# An Antibody Fv Against POP5

The target was ribonuclease P/MRP protein subunit POP5 from sordariomyceta.

Target sequence: MVRIKERYLLVKILYPNELGNRSDLPDVVVINQPTTDQLNPAGILRAIRAEVANLFGDYGSGLIEGGNLGVKYFSQATSTFILRISRSSYRLVWAALTFMNSVPVKNGKPCVFRVVHQHVR

Starting Fv, numbered sequentially along each chain: VH: QVQLVQSGAEVKKPGASVKVSCKASGYTSLHNFNHWVRQAPGQGLEWMGYIFMLSGFTKYAQNFQDRVTMTRDTSISTAYMELSRLRSDDTAVYYCARLDILEKTGGLHYWGQGTTVTVSS VL: DIVMSQSPSSLSASVGDRVTITCKSSQSLYYDYKGKNNLAWYQQKPGKSPKLLIYWGSTRASGVPDRFSGSGSGTDFTLTISSLQPEDFATYYCQQNNGGSTFGQGTKLEIK

This is the structural model for those sequences.
């Protein structure tokens, strides 16, 4: 049996452009606000695959095809998701997340996708 | 602010190789694409390829695929471009340029000063 | 590879003129996930490195005067300078950024 090494990335959707909109709330609450109910795991994957293709072309797209990229967890309320990625392609996906600047929905808010934690399995 | 400083001018004979360096200062992140673009005298800009500094992933323009090698040394924030089997029509100014994914710009914001390579018998 | 065609190849104009440079790609550059186009514009003066003006088809880079604007979508793109200044006489290049890159052949803007 071939040992397949995977990475699990914990990703937060952060809203730094929203700071200053609620002076009655701590900054950590504003920046970590819930995400839109229009966002789902399929939309997340579509956006990541599109950005990988944009940055790396056909080669990069091939590395994340065939189920080597999946969403293992998504919470709208905590604006958090977990990606399962192959070890060989996780840096490309990380670059795609870093380059993305809005929630991948129609009229999505400006945001940052921050990888908070990675776990090797 | 990022500054890109390239190695000095080179004079080469046909059949030789040249290696141009591009050192970044003022910024140490590996979340960037280092591009190489050349310009023959009186001609337009010609894209040669890029290297993604974090992973070493490279993509080359088809015209250069079998003659160009792009590498990097992450410890000194330096990218390299080596062009082999030089011909007289490789005489040009060679630029390095950078897309920084943390700045989320869709173009090459930072440019080196250029390196003149002259190929003559 | 995606082919980029600019027109005109050269253009004479006076200070204060409105000028338009066009760029066509052999394939759509529209990035439908975000509604942006993978198209950039650069200015280059003799003996100098290129300078980024516009990216994503219409977004002005930091520090670029608002007389520079980019428009168009898909395969047809336009750079417009609304009121030409003395420092705007240069060569202009479009560039596609879809997974790799290709530059247009350039448009030289000269003083009349």
């Amino acid at each position: 049996m071939v040992r397949i090494k995977e990475r699990y990335l914990l990703v937060k959707i952060l809203y730094p452009n929203e700071l200053g909109n609620r002076s009655d709330l701590p900054d950590v609450v504003v920046i970590n606000q819930p995400t839109t109910d229009q966002l789902n795991p399929a939309g997340i994957l579509r956006a990541i695959r599109a950005e990988v293709a944009n940055l790396f072309g056909d080669y990069g797209s091939g590395l994340i095809e065939g189920g080597n990229l999946g969403v293992k967890y998504f919470s709208q309320a905590t604006s958090t998701f977990i990606l399962r990625i192959s070890r060989s392609s996780y840096r490309l996906v990380w670059a795609a997340l870093t380059f993305m600047n809005s929630v991948p929905v129609k009229n999505g808010k400006p945001c940052v996708f921050r990888v908070v934690h990675q776990h090797v399995r | 602010q990022v500054q890109l400083v390239q190695s000095g001018a080179e004079v080469k004979k046909p059949g030789a190789s040249v290696k141009v360096s591009c050192k970044a200062s003022g910024y140490t992140s590996l979340h960037n694409f280092n591009h190489w673009v050349r310009q023959a005298p009186g001609q337009g800009l010609e894209w040669m390829g890029y290297i993604f500094m974090l992973s070493g992933f490279t993509k080359y323009a088809q015209n250069f695929q079998d003659r160009v090698t792009m590498t990097r040394d992450t410890s000194i924030s330096t990218a390299y471009m080596e062009l082999s089997r030089l011909r007289s029509d490789d005489t040009a100014v060679y630029y390095c340029a950078r897309l920084d994914i943390l700045e989320k710009t869709g173009g090459l914001h930072y440019w080196g000063q250029g390196t003149t390579v002259t190929v003559s018998s | 590879d995606i082919v980029m065609s600019q027109s005109p190849s050269s253009l004479s104009a006076s200070v204060g003129d409105r000028v338009t440079i066009t760029c066509k790609s052999s394939q759509s550059l529209y990035y439908d996930y975000k509604g942006k186009n993978n198209l950039a514009w650069y200015q280059q003066k003799p003996g100098k490195s290129p300078k980024l003006l516009i990216y994503w088809g219409s977004t002005r880079a930091s520090g670029v005067p608002d007389r520079f604007s980019g428009s168009g979508s898909g395969t047809d793109f336009t750079l417009t300078i609304s009121s030409l200044q003395p420092e705007d006489f240069a060569t202009y290049y479009c560039q596609q950024n879809n997974g790799g890159s290709t530059f247009g052949q350039g448009t030289k803007l000269e003083i009349k």

All structures and outcomes here were computed rather than measured, and may not reflect real binding.

## The heavy-chain aromatic residues

The first trial combined heavy p.His31Trp and p.Phe33Val. The histidine had rested against target Trp94, and the phenylalanine against target Leu55 and Phe56. The variant was predicted to bind far worse than the starting design, which remained the template. No reliable pose emerged, but tryptophan may have crowded one site, or valine underfilled the other.

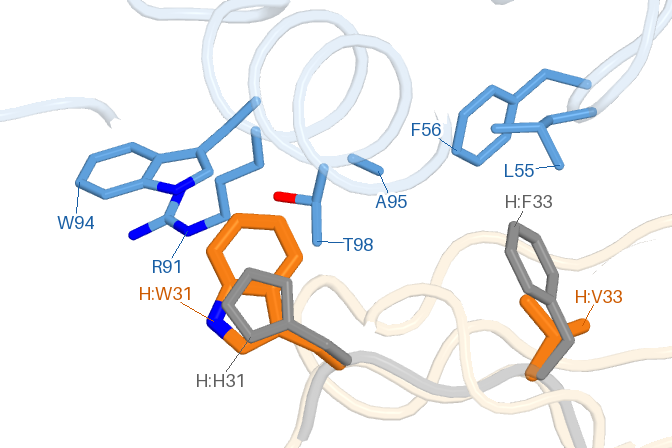
Heavy p.His31Trp and p.Phe33Val overlaid on the earlier pose near target Leu55, Phe56 and Trp94, with old side chains gray, new ones orange and target residues blue. These views use one predicted model apiece and draw its polar contacts as dashes; the text counts only contacts that most of the models share.

Heavy p.Tyr50Ile and p.Phe57Asp replaced a tyrosine hydrogen-bonded to the backbone of target Leu55 and a ring lying against target Phe56 and Tyr59. Their modelled effect was to reduce binding greatly. The Fv could not be placed with confidence, plausibly because a charged aspartate is costly to bury among aromatic rings.

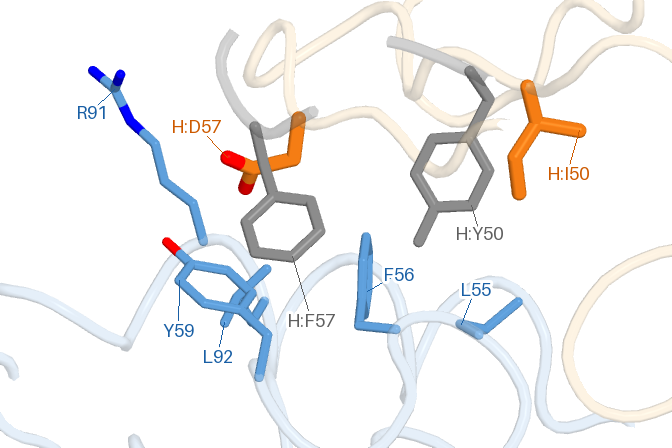
Heavy p.Tyr50Ile and p.Phe57Asp with target Leu55, Phe56 and Tyr59.

## Polar contacts and their surroundings

Light p.Tyr31Ile and p.Asn38Gln came next. The tyrosine had touched target Ala50, Glu51 and Asn54 and hydrogen-bonded to Glu51, while the asparagine had bonded to target Asn54. The target was predicted to find this variant an essentially unchanged partner, and the template was kept. Light Ile31 only grazed target Asn54, and light Gln38 leaned on it. Neighbors may have compensated, as light Tyr33 gained a hydrogen bond and light Lys34 a salt bridge, both to target Glu51.

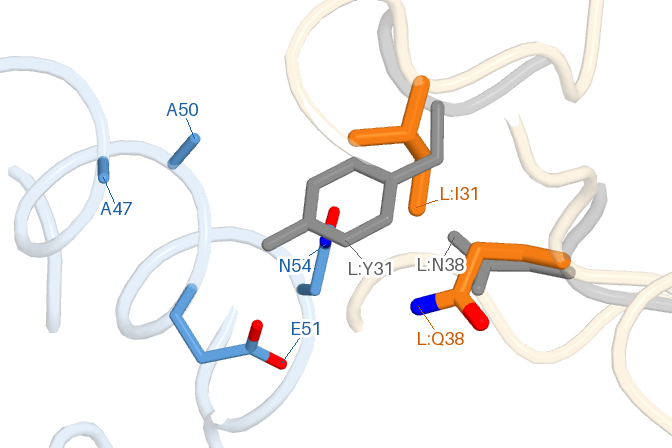
Light p.Tyr31Ile and p.Asn38Gln with target Ala50, Glu51 and Asn54.

Heavy p.His31Val and p.Lys104Met changed the histidine beside target Trp94 and a lysine that had touched target Asn101 and hydrogen-bonded to the target backbone at Thr98 and Met100. Together they produced much looser computed binding, with no dependable pose. Methionine cannot donate lysine's hydrogen bonds, which may have contributed.

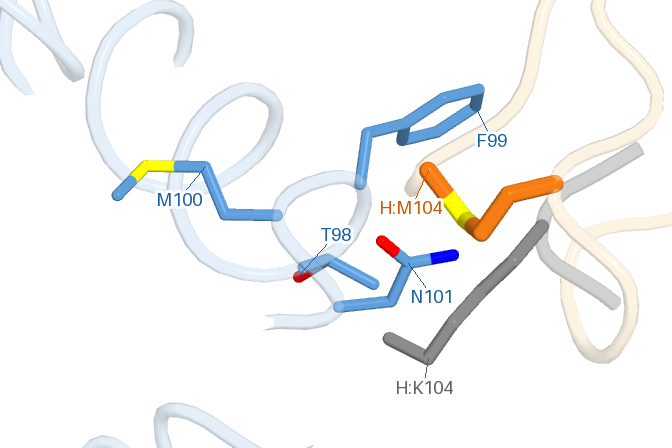
Heavy p.Lys104Met with target Thr98, Met100 and Asn101.

Heavy p.Thr105Trp was paired with light p.Tyr33Leu. The threonine had brushed target Phe99, and the tyrosine had lain against target Ala47, Met100 and Pro104. The pair was a large loss for predicted binding. The geometry was unresolved and neither substitution could be singled out, although tryptophan may have been too bulky for its site.

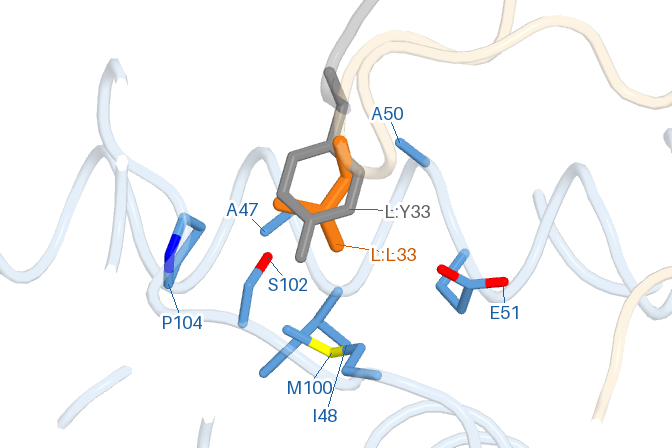
Light p.Tyr33Leu overlaid on the earlier pose near target Ala47, Met100 and Pro104.

## Around target Asn54, Leu55 and Phe56

Heavy p.Phe57Met and light p.Asn98Gln altered the ring against target Phe56 and Tyr59 and an asparagine that had scarcely reached target Asn54. The variant was expected to bind far worse, and its placement was uncertain. Flexible methionine may have been a poor replacement for a flat aromatic face.

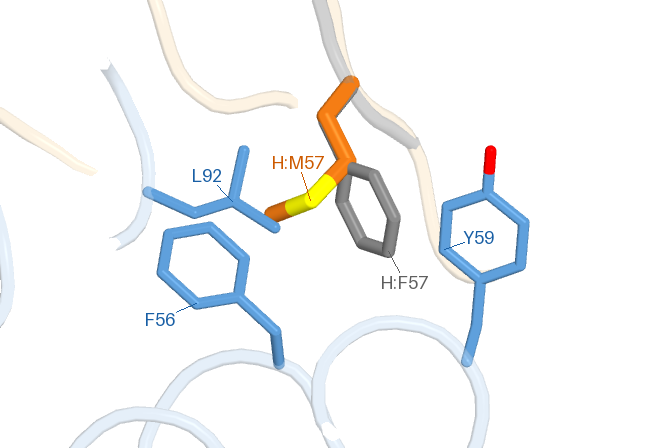
Heavy p.Phe57Met overlaid on the earlier pose near target Phe56, Tyr59 and Leu92.

Heavy p.Phe52Pro and light p.Tyr31Arg removed two rings, the first from target Phe56 and Ala95, the second from target Ala50, Glu51 and Asn54. Their predicted effect was to reduce binding sharply, leaving no credible pose. Proline may have distorted its loop as well as giving up hydrophobic surface.

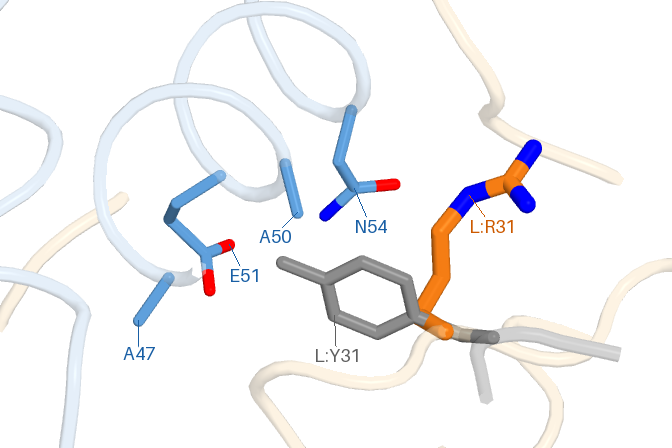
Light p.Tyr31Arg overlaid on the earlier pose near target Ala50, Glu51 and Asn54.

Light p.Asn38Tyr and p.Gly99Ser changed two hydrogen-bond partners of target Asn54, the glycine having bonded backbone to backbone. The target was expected to find this Fv a far looser partner. No trustworthy arrangement was obtained, but such a close approach may have left little room for either enlargement.

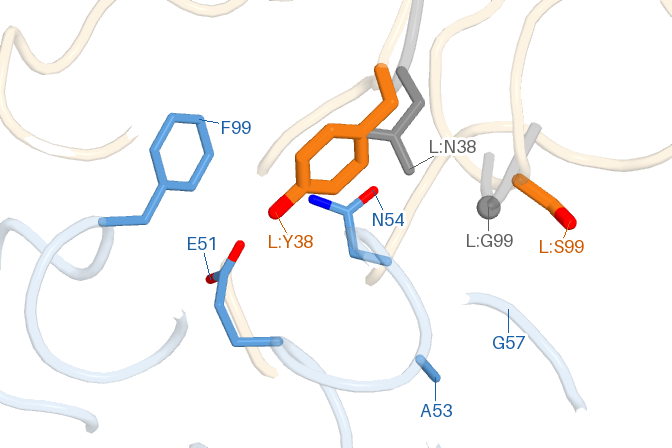
Light p.Asn38Tyr and p.Gly99Ser overlaid on the earlier pose near target Ala53, Asn54 and Gly57.

Heavy p.Tyr50Trp and p.Phe52Ile replaced the tyrosine bonded to the backbone of target Leu55 and the ring against target Phe56 and Ala95. They produced much looser modelled binding and no settled pose. A wider ring beside a branched side chain perhaps fitted this surface badly.

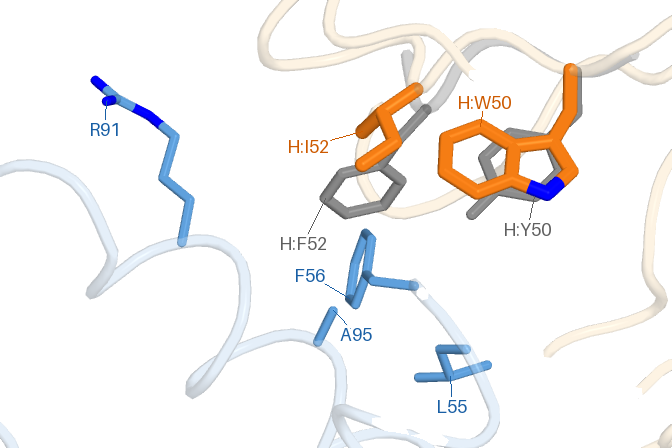
Heavy p.Tyr50Trp and p.Phe52Ile overlaid on the earlier pose near target Leu55, Phe56 and Ala95.

Heavy p.Tyr50Met and light p.Asn98Arg changed that same hydrogen-bonding tyrosine and the asparagine at the fringe of target Asn54. The pair was a gain for predicted binding and became the template. In a shifted pose, heavy Met50 met target Phe56 and light Arg98 hydrogen-bonded to target Asn54. Heavy Phe52 left target Phe56 and reached Thr98, while heavy Ile101 lost target Ala95. Arginine's reach may have helped, although its contribution was not isolated.

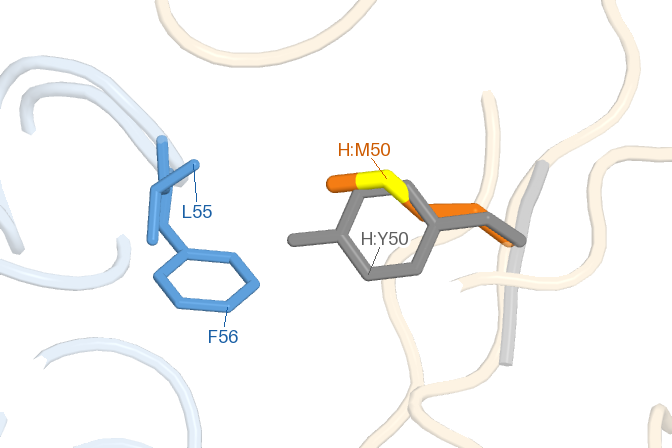
Heavy p.Tyr50Met near target Leu55 and Phe56, with the old binder overlaid on the new pose.

Heavy p.Phe52Leu and light p.Gly100Ser followed. In the new template, the phenylalanine had touched target Ala95, Thr98 and Phe99, and the glycine had bonded backbone to backbone with target Leu55. The variant was predicted to bind worse and was set aside. The pose moved again, with heavy Leu52 against target Phe56 and Ala95 and light Ser100 making no lasting contact. The lost backbone bond or the lost ring could have been responsible.

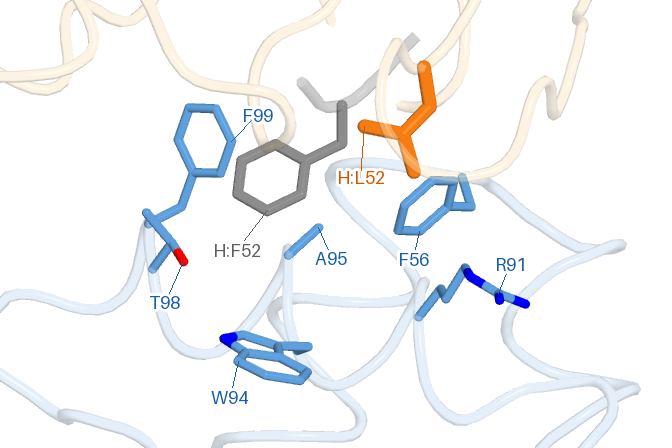
Heavy p.Phe52Leu with target Phe56, Ala95, Thr98 and Phe99.

## Heavy CDR3 and the surface around target Phe99

Heavy p.Met50Tyr and p.Ile101Leu exchanged the methionine against target Phe56 and an isoleucine that by then lacked a steady contact. Their computed effect was to improve binding, and both entered the template. Heavy Tyr50 recovered its bond to the backbone of target Leu55, and heavy Leu101 nestled among target Leu55, Ala95, Thr98 and Phe99. Leucine branches farther from the backbone than isoleucine and may have fitted this patch better, though the restored bond could also explain the gain.

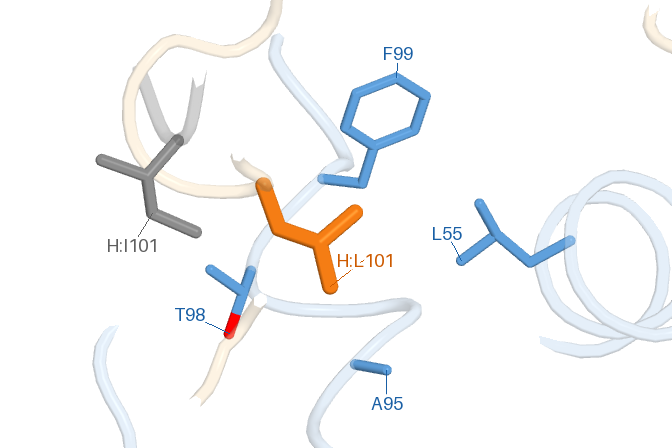
Heavy p.Ile101Leu near target Leu55, Ala95, Thr98 and Phe99, with the old binder overlaid on the new pose.

Heavy p.Leu99Ser and p.Leu101Arg replaced one leucine touching target Phe99 and the other seated in that patch. The target was predicted to find the variant a looser partner, so the template stood. Neither new residue held a contact, probably because polar side chains were ill suited to a largely hydrophobic surface.

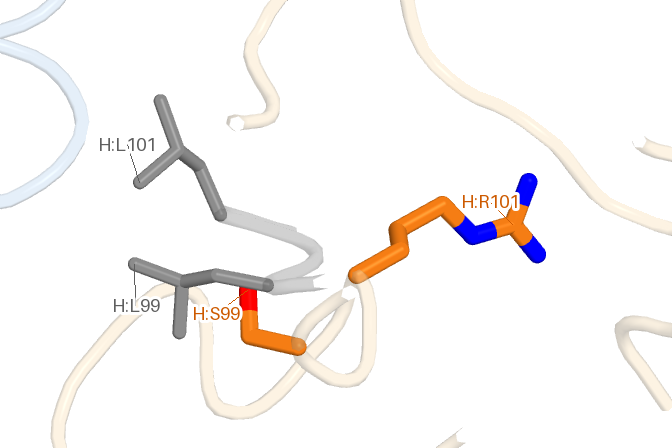
Heavy p.Leu99Ser and p.Leu101Arg, with the old binder overlaid on the new pose.

Heavy p.Lys104Leu and light p.Gly99Thr altered two residues bonded to the target backbone, the lysine at Thr98 and Met100 and the glycine at Asn54. They produced far looser predicted binding, without a convincing pose. Leucine's lack of a side-chain donor, or threonine's bulk at a close backbone contact, may have been the cause.

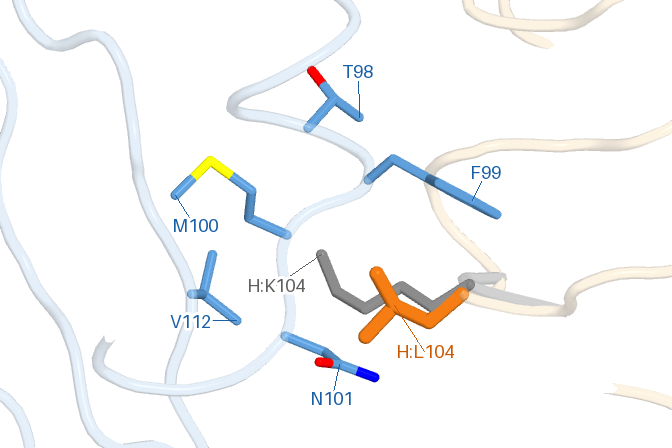
Heavy p.Lys104Leu overlaid on the earlier pose near target Thr98, Met100 and Asn101.

Heavy p.Gly107Ala was combined with light p.Tyr33Leu. The glycine had made no stable contact, whereas the tyrosine had touched target Ala47, Met100 and Pro104 and bonded to the target backbone at Asn101 and Ser102. The pair was a gain for modelled binding and was carried forward. Light Leu33 lay against target Ala47 and Glu51, light Lys34 reached target Phe99, and heavy Phe57 added target Gly60. Heavy Ala107 still held no contact, so any role it played was unexplained. The result suggested that the earlier loss involving light p.Tyr33Leu arose from heavy Trp105 or from the different template.

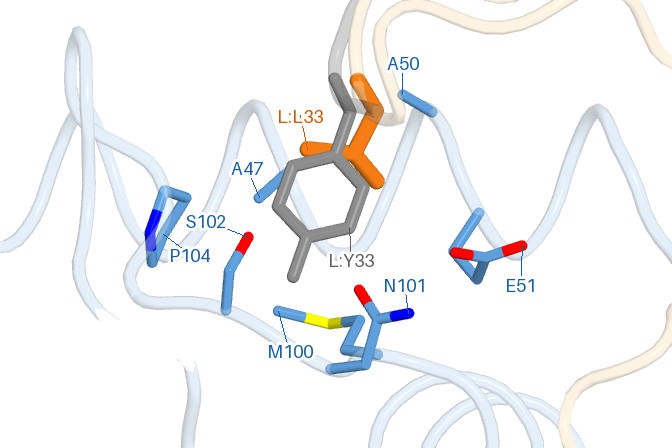
Light p.Tyr33Leu with target Ala47, Glu51, Met100 and Pro104.

Heavy p.Phe33Leu and p.Gly106Leu changed the ring against target Leu55 and Phe56 and a glycine that had skimmed target Phe99. The variant was predicted to bind worse and was not retained. Heavy Leu106 reached target Leu55 and Phe99, but heavy Leu33 hardly met target Phe56, and heavy Leu101 lost target Leu55. The added packing apparently did not repay what was lost.

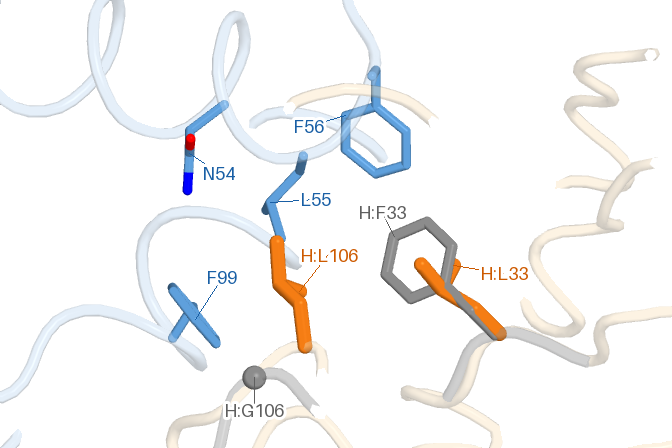
Heavy p.Phe33Leu and p.Gly106Leu with target Leu55, Phe56 and Phe99.

## The interface as a whole

The best design carried heavy p.Ile101Leu and p.Gly107Ala with light p.Tyr33Leu and p.Asn98Arg, and was predicted to bind far better than the starting Fv.

Its sequence was: VH: QVQLVQSGAEVKKPGASVKVSCKASGYTSLHNFNHWVRQAPGQGLEWMGYIFMLSGFTKYAQNFQDRVTMTRDTSISTAYMELSRLRSDDTAVYYCARLDLLEKTGALHYWGQGTTVTVSS VL: DIVMSQSPSSLSASVGDRVTITCKSSQSLYYDLKGKNNLAWYQQKPGKSPKLLIYWGSTRASGVPDRFSGSGSGTDFTLTISSLQPEDFATYYCQQNRGGSTFGQGTKLEIK

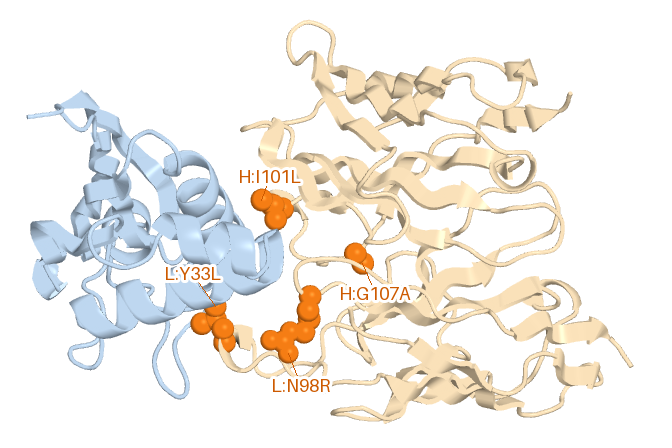
The final complex, with the target pale blue, the binder pale orange and side chains differing from the start as orange spheres.

The predictions favored a hydrophobic core, with heavy Phe33, Phe52 and Phe57 around target Phe56, and heavy Leu101 between target Leu55 and Phe99. They also favored hydrogen bonds to the target backbone, from heavy Tyr50 at Leu55, heavy Lys104 at Thr98 and Met100, and light Gly99 at Asn54. In the preferred design, light Tyr31 and Lys34 gave target Glu51 polar partners, with light Leu33 alongside, and light Asn38 bonded to target Asn54. Light Tyr31 and Asn38 nevertheless appeared replaceable when neighbors compensated.

Because substitutions came in pairs, single-position preferences remained inferences. Within that limit, the predictions argued against charge in the hydrophobic core, replacing its three phenylalanines, a nonpolar residue at heavy position 104, bulk at heavy position 105, and side chains on light Gly99 or Gly100.